The target is the Protein NO VEIN C-terminal domain-containing protein from Actinorhabdospora filicis.

Target sequence: MRGEEVLHVEVKGTTGVDLTVNLTRNEVAHASSPEVTAALFILFGIAVATGPGGPVASGGTVRLVQPWVPDPARLTPVMFTYTV

Starting binder sequence: SRTVRVRLELWEPRDDDPDEFLGAAEVTVRRDPRRPRRLPRLTVAGLEFTLEVDLEDDRIYLKRIDDGFATVELPRLPASDGEVSRRLRVTLED

The predicted pose of the binder on its target:
């Protein structure tokens, strides 16, 4: 029997060092979907420095969560829109 | 099968619209009992990715991404943003 394996990876690059990343509602819904096998890949602590040709990024440390299903207890809302 | 096809897709997630496909690259490699398997470098949408995957059990265990995306895109953002995001879809098919 022919087989296919699919992994969906949310990739985040950040200058932050606290392993907090932003997720949209759609990213959470996608990774939480029962038909999706997901991973979260974070390169954090990236340094951005001014170089001769403009800003240059380097470094960072990898944090990989695989498999990944977003845990609602780890989510904090950061922005609401409000329509009158 | 003695070969497996690896396809890497790059996507931009959208909130209110369908996700945007940015490009794909593909390589066919011989199945190798050694683990993990480092893939040839793949270029997608002008970005380079080096992935390391487990091909022994036809499972995708992502071990490493060399992160051309973050090093190219992050310096282009306003300083206050400090974060970039993309979605990869990795497919193995024999």
């Amino acid at each position: 029997m022919r087989g296919e394996e699919v992994l969906h990876v949310e990739v985040k690059g950040t200058t932050g060092v606290d392993l907090t990343v932003n997720l949209t509602r759609n990213e959470v819904a996608h990774a939480s979907s029962p038909e999706v096998t997901a991973a979260l890949f974070i390169l954090f602590g990236i340094a951005v420095a001014t170089g001769p040709g403009g800003p240059v990024a380097s470094g960072g440390t990898v944090r990989l969560v695989q498999p990944w299903v977003p845990d609602p207890a780890r989510l904090t809302p950061v922005m609401f829109t409000y329509t009158v | 099968s003695r070969t497996v096809r690896v396809r890497l897709e790059l996507w931009e997630p959208r909130d209110d619209d369908p996700d945007e496909f940015l490009g794909a690259a593909e390589v066919t490699v011989r199945r190798d009992p050694r683990r993990p398997r480092r893939l040839p470098r793949l270029t997608v949408a002008g970005l380079e990715f080096t992935l390391e995957v487990d091909l022994e059990d036809d499972r995708i265990y992502l071990k490493r991404i060399d992160d051309g995306f973050a090093t190219v895109e992050l310096p282009r953002l306003p300083a206050s943003d400090g974060e970039v995001s993309r979605r990869l879809r990795v497919t193995l098919e024999d």

All structures and effects described here come from computation, not from experiment.

## Trial 1

What do p.Arg14Asn, p.Ile65Asn and p.Arg89Lys do to the starting binder, the initial parent?

Result: Predicted binding is greatly reduced. In the parent, loop residue Arg14 hydrogen-bonds through its backbone to target Asn26, while strand residues Ile65 and Arg89 touch target Phe41 and Val6/His8, respectively. Polar asparagine may suit Phe41 poorly, but the variant cannot be placed reliably, so the cause is uncertain.

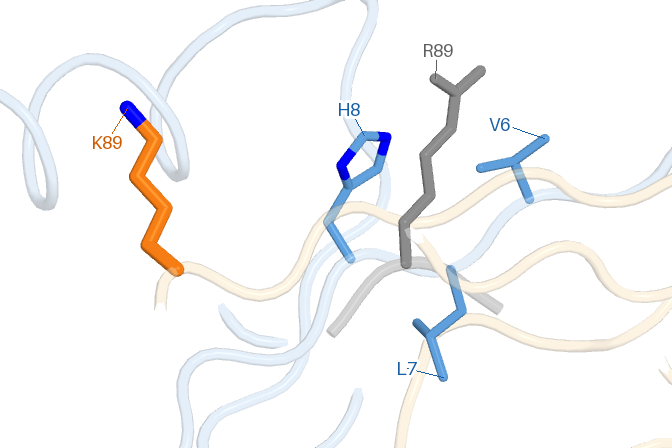
p.Arg89Lys overlaid on the parent's pose near target Val6, Leu7 and His8, with the old side chain gray, the new orange and the target blue. These views use one predicted model apiece and draw its polar contacts as dashes; the discussion ignores those that don't recur across predictions.

## Trial 2

How does the binder fare with p.Asp15Ser, p.Arg87Tyr and p.Leu88Asp?

Result: There is a large predicted loss, with no dependable binding arrangement. The parent's loop residue Asp15 hydrogen-bonds to target Thr24. In its sixth strand, Arg87 forms a salt bridge with target Glu10, and Leu88 meets target Val11. Removing that charge pair and putting a carboxylate beside valine could both be costly.

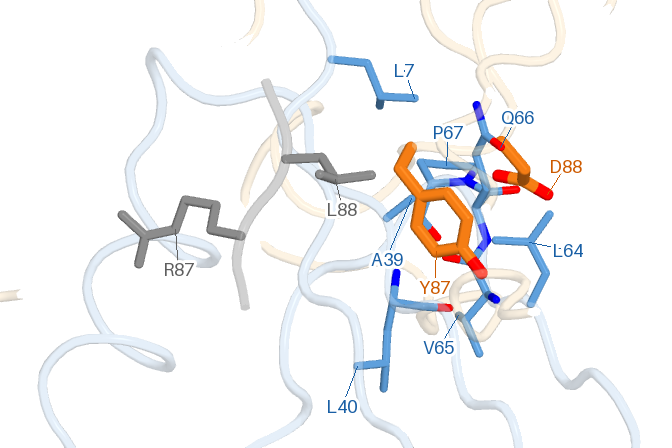
p.Arg87Tyr and p.Leu88Asp overlaid on the parent's pose, with target residues including Leu7, Leu40 and Leu64.

## Trial 3

What follows from p.Ile60Val, p.Ile65Val and p.Asp67Pro?

Result: Predicted binding is improved. In the binder's fifth strand, the smaller valines retain contact with target Leu7 and Phe41, although position 60 releases target Glu5 and Val6. In the binder's helix, Asp67 has no steady partner, whereas Pro67 rests against target Ala57 and Ser58. Its nonpolar ring may suit these small residues, but its contribution is not isolated. All three replacements enter the parent.

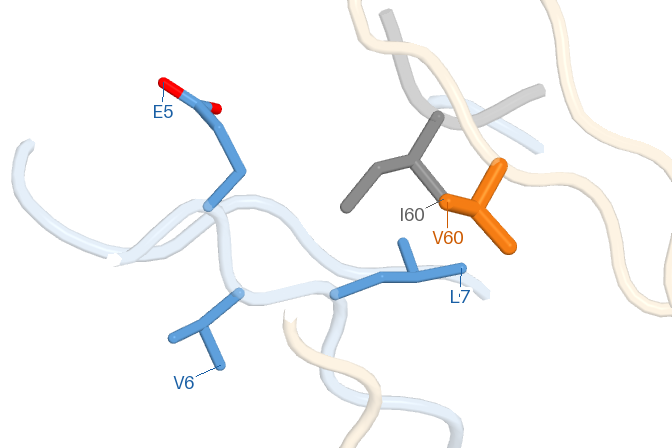
p.Ile60Val beside target Glu5, Val6 and Leu7.

## Trial 4

What happens with p.Leu62Ile, p.Phe69Trp and p.Val90His?

Result: The modelled interface deteriorates sharply, and the binder sits differently. Its Ile62 still touches target Val9 and Phe41. However, Trp69 in the helix loses phenylalanine's contacts with target Val11 and Gly13, and His90 loses the backbone bond to target Leu7. The larger rings may not fit.

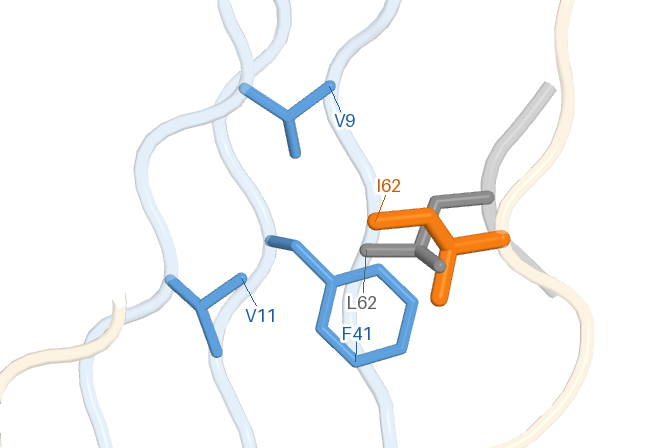
p.Leu62Ile beside target Val9, Val11 and Phe41.

## Trial 5

What is the effect of p.Tyr61Trp, p.Leu62Tyr and p.Leu92Tyr?

Result: Together they are predicted to be very harmful. Binder Trp61 only grazes target Gln66, which tyrosine contacts steadily, and Tyr62 loses leucine's hold on target Val9 and Phe41. Near the binder's end, Tyr92 keeps its backbone bond to target Glu5 but leaves Met1. These strand positions may lack room for larger aromatics.

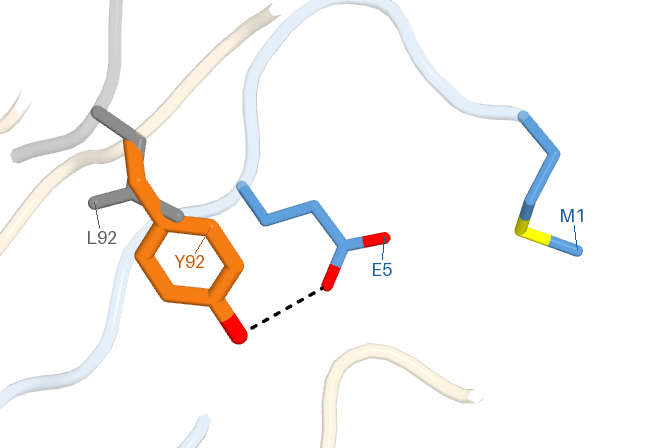
p.Leu92Tyr beside target Met1 and Glu5.

## Trial 6

How does the interface respond to p.Val65Trp, p.Pro67Trp and p.Asp94Met?

Result: Predicted binding is much reduced, and the binder shifts. Its Trp65 loses target Phe41, and Trp67 meets target Leu43 instead of Ala57 and Ser58. Terminal Met94 gives up aspartate's hydrogen bond to the backbone of target Met1. The bulky tryptophans plausibly displace the binder.

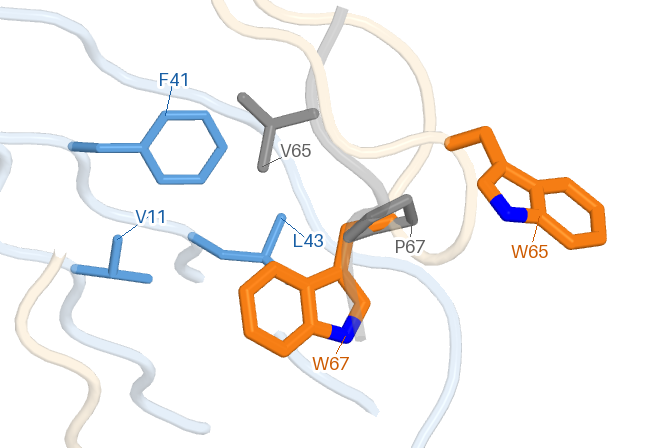
p.Pro67Trp and p.Val65Trp near target Val11, Phe41 and Leu43, with the parent overlaid on the variant's pose.

## Trial 7

What does p.Leu92His do alone?

Result: It brings a large predicted loss. Like tyrosine, histidine keeps the backbone bond to target Glu5 but trades contact with target Met1 for Glu5. Binder Val60 and Pro67 also lose side-chain contacts, despite gains in the loop around binder Arg14. Aliphatic leucine probably suits methionine better than a polar ring does.

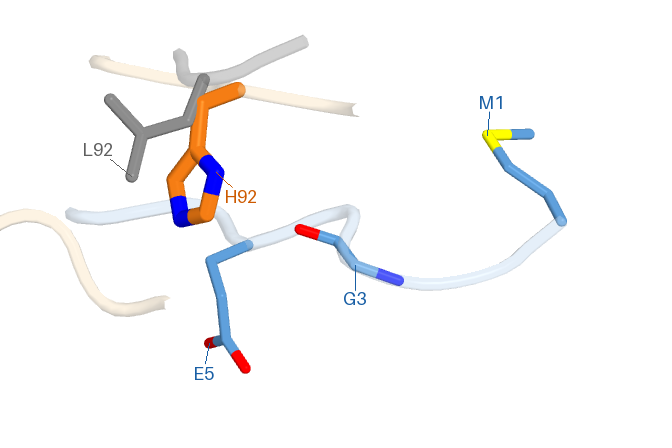
p.Leu92His beside target Met1, Gly3 and Glu5.

## Trial 8

What does p.Phe69Gln do in the binder's helix?

Result: The modelled interface deteriorates greatly. Phenylalanine covers target Val11 and Gly13, while glutamine finds no steady partner, and binder Pro67 and Leu88 lose contacts too. A flat, nonpolar ring seems suited to the surface that glycine leaves open. Tryptophan also loses these contacts, suggesting that size matters as well.

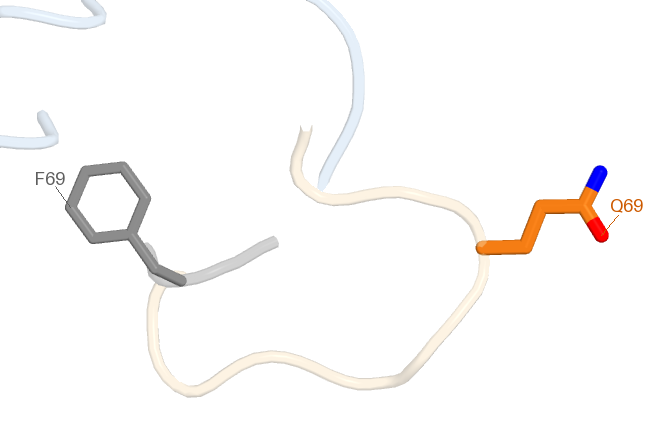
p.Phe69Gln with the parent overlaid on the variant's pose and no target residue close enough to draw.

## Trial 9

How does p.Leu88Phe affect the binder's sixth strand?

Result: Predicted binding is greatly reduced, and no reliable complex emerges. The parent's Leu88 bonds backbone to backbone with target Val9 and nestles against Val9 and Val11. Phenylalanine is also hydrophobic, so the likely problem is shape: its rigid ring may obstruct strand pairing.

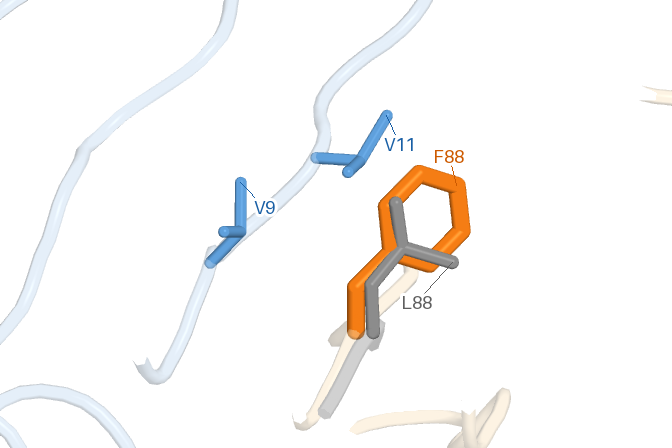
p.Leu88Phe beside target Val9 and Val11.

## Trial 10

What comes of p.Arg59Gln, p.Tyr61Lys and p.Lys63Glu in the binder's fifth strand?

Result: The combination is predicted to be harmful. Binder position 59 has no steady contact either way, and position 63 remains marginal. Lys61 only brushes target Gln66, perhaps because it lacks tyrosine's broad face. Binder Pro67 also leaves target Ala57 and Ser58.

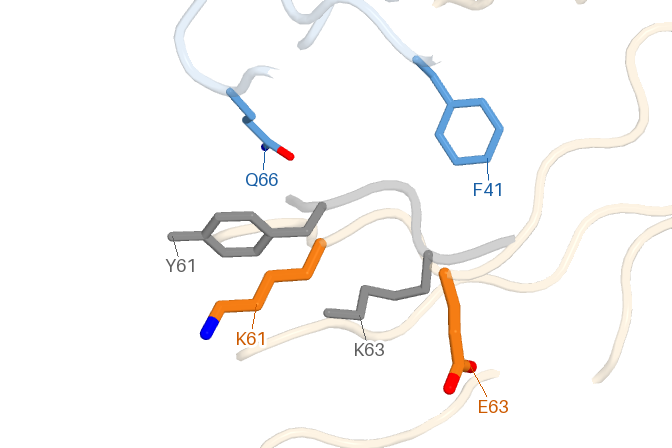
p.Tyr61Lys and p.Lys63Glu near target Phe41 and Gln66.

## Trial 11

What happens with p.Ser80Thr, p.Gly82Glu and p.Arg87Ala?

Result: A large predicted loss follows, leaving the binder's placement uncertain. In the parent's loop, Ser80 has no steady partner, while the Gly82 backbone hydrogen-bonds to target Thr14. Glutamate may restrict that loop, and Ala87 cannot form arginine's salt bridge with target Glu10. These effects cannot be separated.

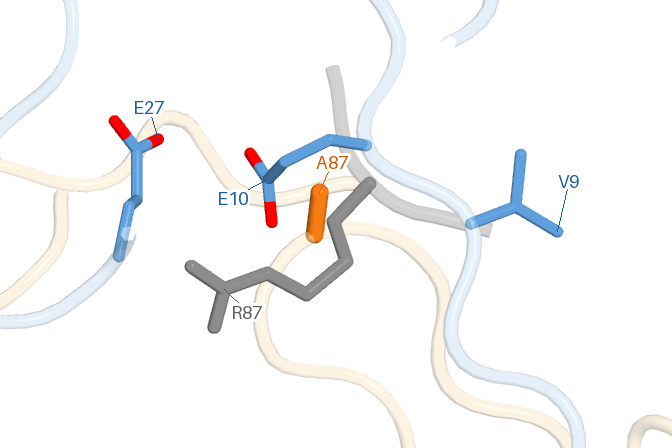
p.Arg87Ala near target Val9, Glu10 and Glu27.

## Trial 12

What does p.Arg89Ile do in the binder's sixth strand?

Result: The modelled interface improves. Both side chains lie against target His8, so local contacts offer little explanation. Beta-branched isoleucine favors strand geometry and may steady the pairing edge. Elsewhere, binder Asp15 gains a backbone hydrogen bond to target Asn26, and binder Thr71 reaches target Ala57. This variant becomes the parent.

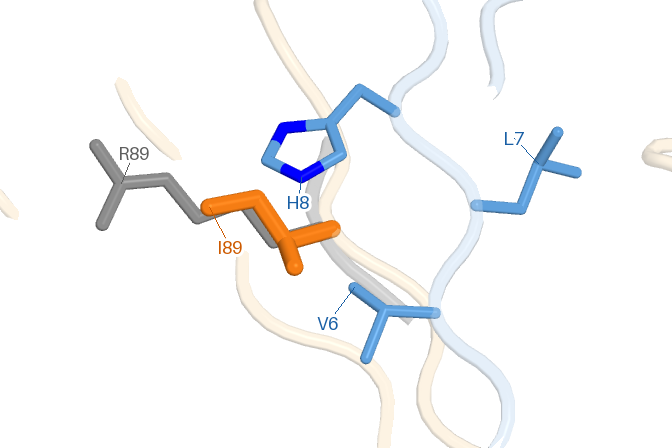
p.Arg89Ile beside target Val6, Leu7 and His8.

## Trial 13

How do p.Thr71Ile, p.Glu83Lys and p.Val90Ala perform?

Result: Predicted binding is sharply reduced. In the binder's helix, Ile71 keeps contact with target Pro55, Val56 and Ala57, and strand residue Ala90 keeps its backbone bond to target Leu7. Lys83 bonds to the backbone of target Thr20 but loses glutamate's salt bridge with target Lys12 and its contacts with Val21 and Asn22. Charge reversal is a plausible cause.

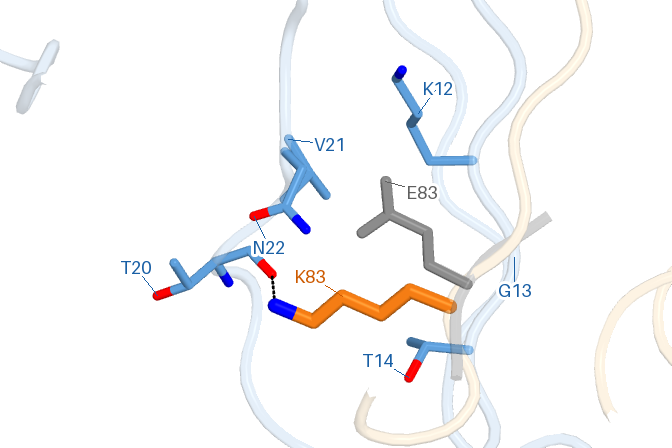
p.Glu83Lys near target Lys12, Thr20, Val21 and Asn22.

## Trial 14

What follows from p.Tyr61Arg, p.Pro75Lys and p.Glu83Asn?

Result: There is a predicted loss. Binder Arg61 only skims target Gln66. In the helix, Lys75 retains contact with target Pro55 and adds a hydrogen bond to target Thr50. Neutral Asn83 still bonds to target Asn22 but forfeits the salt bridge with Lys12, again suggesting that negative charge helps here.

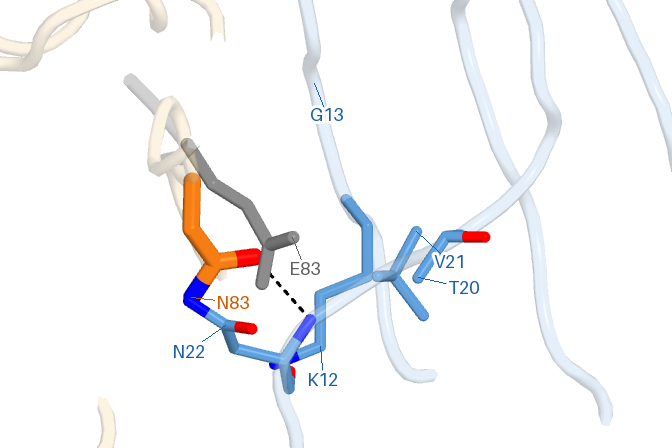
p.Glu83Asn near target Lys12, Val21 and Asn22.

## Trial 15

What does p.Lys63Val do in the binder's fifth strand?

Result: It is predicted to be very harmful. Lysine only grazes target Phe41 and Val62, and valine makes no steady contact. Yet the binder shifts, with its Val60 leaving target Leu7 and its Tyr61 leaving target Gln66. Lysine's sparse contacts do not explain this.

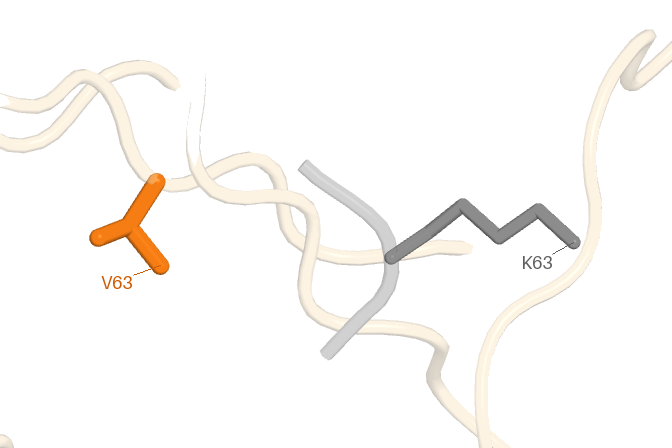
p.Lys63Val with the parent overlaid on the variant's pose and no target residue close enough to draw.

## Trial 16

What is the effect of p.Glu93Leu at the end of the binder's sixth strand?

Result: The modelled interface deteriorates severely. Glutamate only brushes target Met1, Gly3 and Glu4, and leucine has no steady partner. The binder moves, and its Pro67 and Phe69 lose contacts. Local interactions give no clear reason.

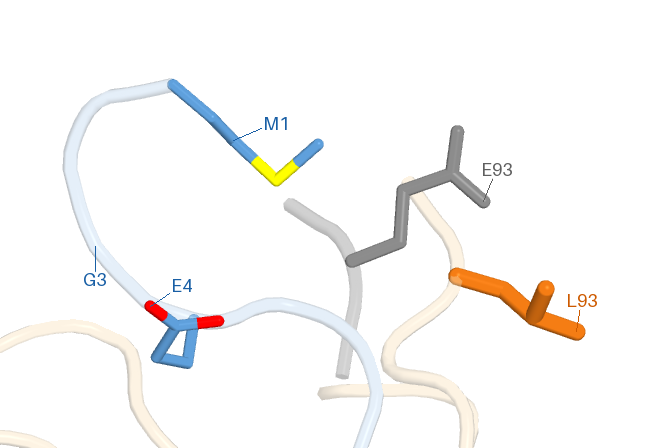
p.Glu93Leu near target Met1, Gly3 and Glu4.

## Trial 17

How does the binder fare with p.Leu62Ile, p.Asp66Leu and p.Pro75Gln?

Result: Predicted binding is reduced. Binder Ile62 adds target Val9 and Leu64 to its contact with Phe41, loop position 66 still has no steady partner, and Gln75 retains contact with target Pro55. Binder Leu88 loses target Val11, but the contacts do not single out a cause.

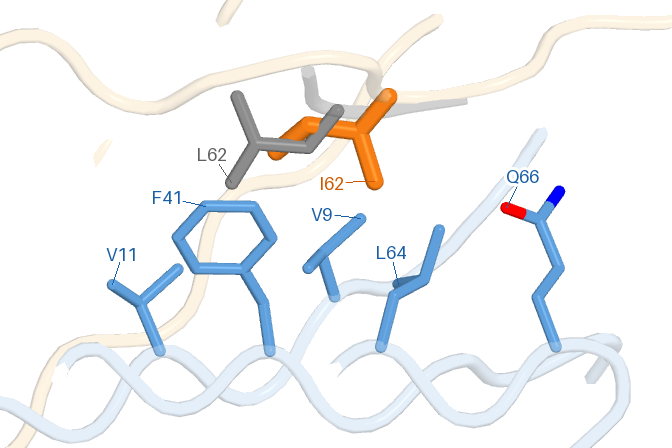
p.Leu62Ile near target Val9, Phe41 and Leu64.

## What the predictions favor

The best design comes from trial 12 and carries p.Ile60Val, p.Ile65Val, p.Asp67Pro and p.Arg89Ile. Its predicted binding is much improved over the start, with a confidently modelled interface.

Final binder sequence: SRTVRVRLELWEPRDDDPDEFLGAAEVTVRRDPRRPRRLPRLTVAGLEFTLEVDLEDDRVYLKRVDPGFATVELPRLPASDGEVSRRLIVTLED

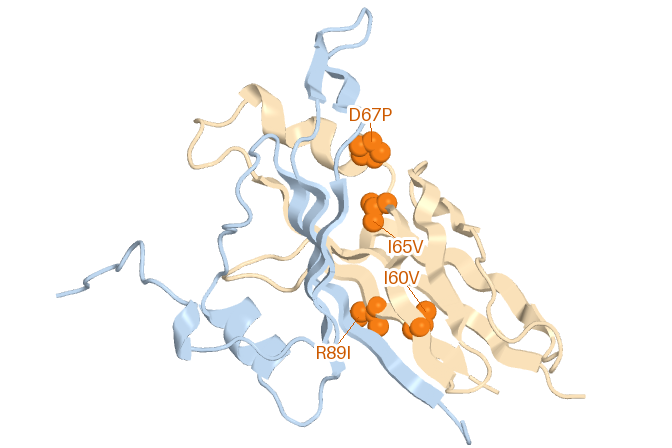
The final complex, with the target pale blue, the binder pale orange and side chains that differ from the start as orange spheres.

The predictions favor a binder strand that pairs, through the backbones of positions 84, 86, 88, 90 and 92, with the target stretch from Glu5 to Gly13. Along it, they favor leucine at 88 against target Val9 and Val11, isoleucine at 89 beside target His8, and leucine at 92 against target Met1. Complementary charges also appear useful: binder Glu83 for target Lys12, and binder Arg87 for target Glu10.

Beside this strand, the clearest preference is phenylalanine at binder position 69, covering target Val11 and Gly13. Compact nonpolar residues at binder positions 60, 62, 65 and 67 meet target Leu7, Phe41 and Ala57, while binder Tyr61 lies against target Gln66, though these are tested only in combinations.

The predictions disfavor larger rings at the compact nonpolar positions, polar replacements at 69, 88 and 92, and removal of either salt bridge. They also caution against treating lightly contacting residues as free to change: replacing binder Lys63 or Glu93 with a hydrophobic residue brings a large predicted loss.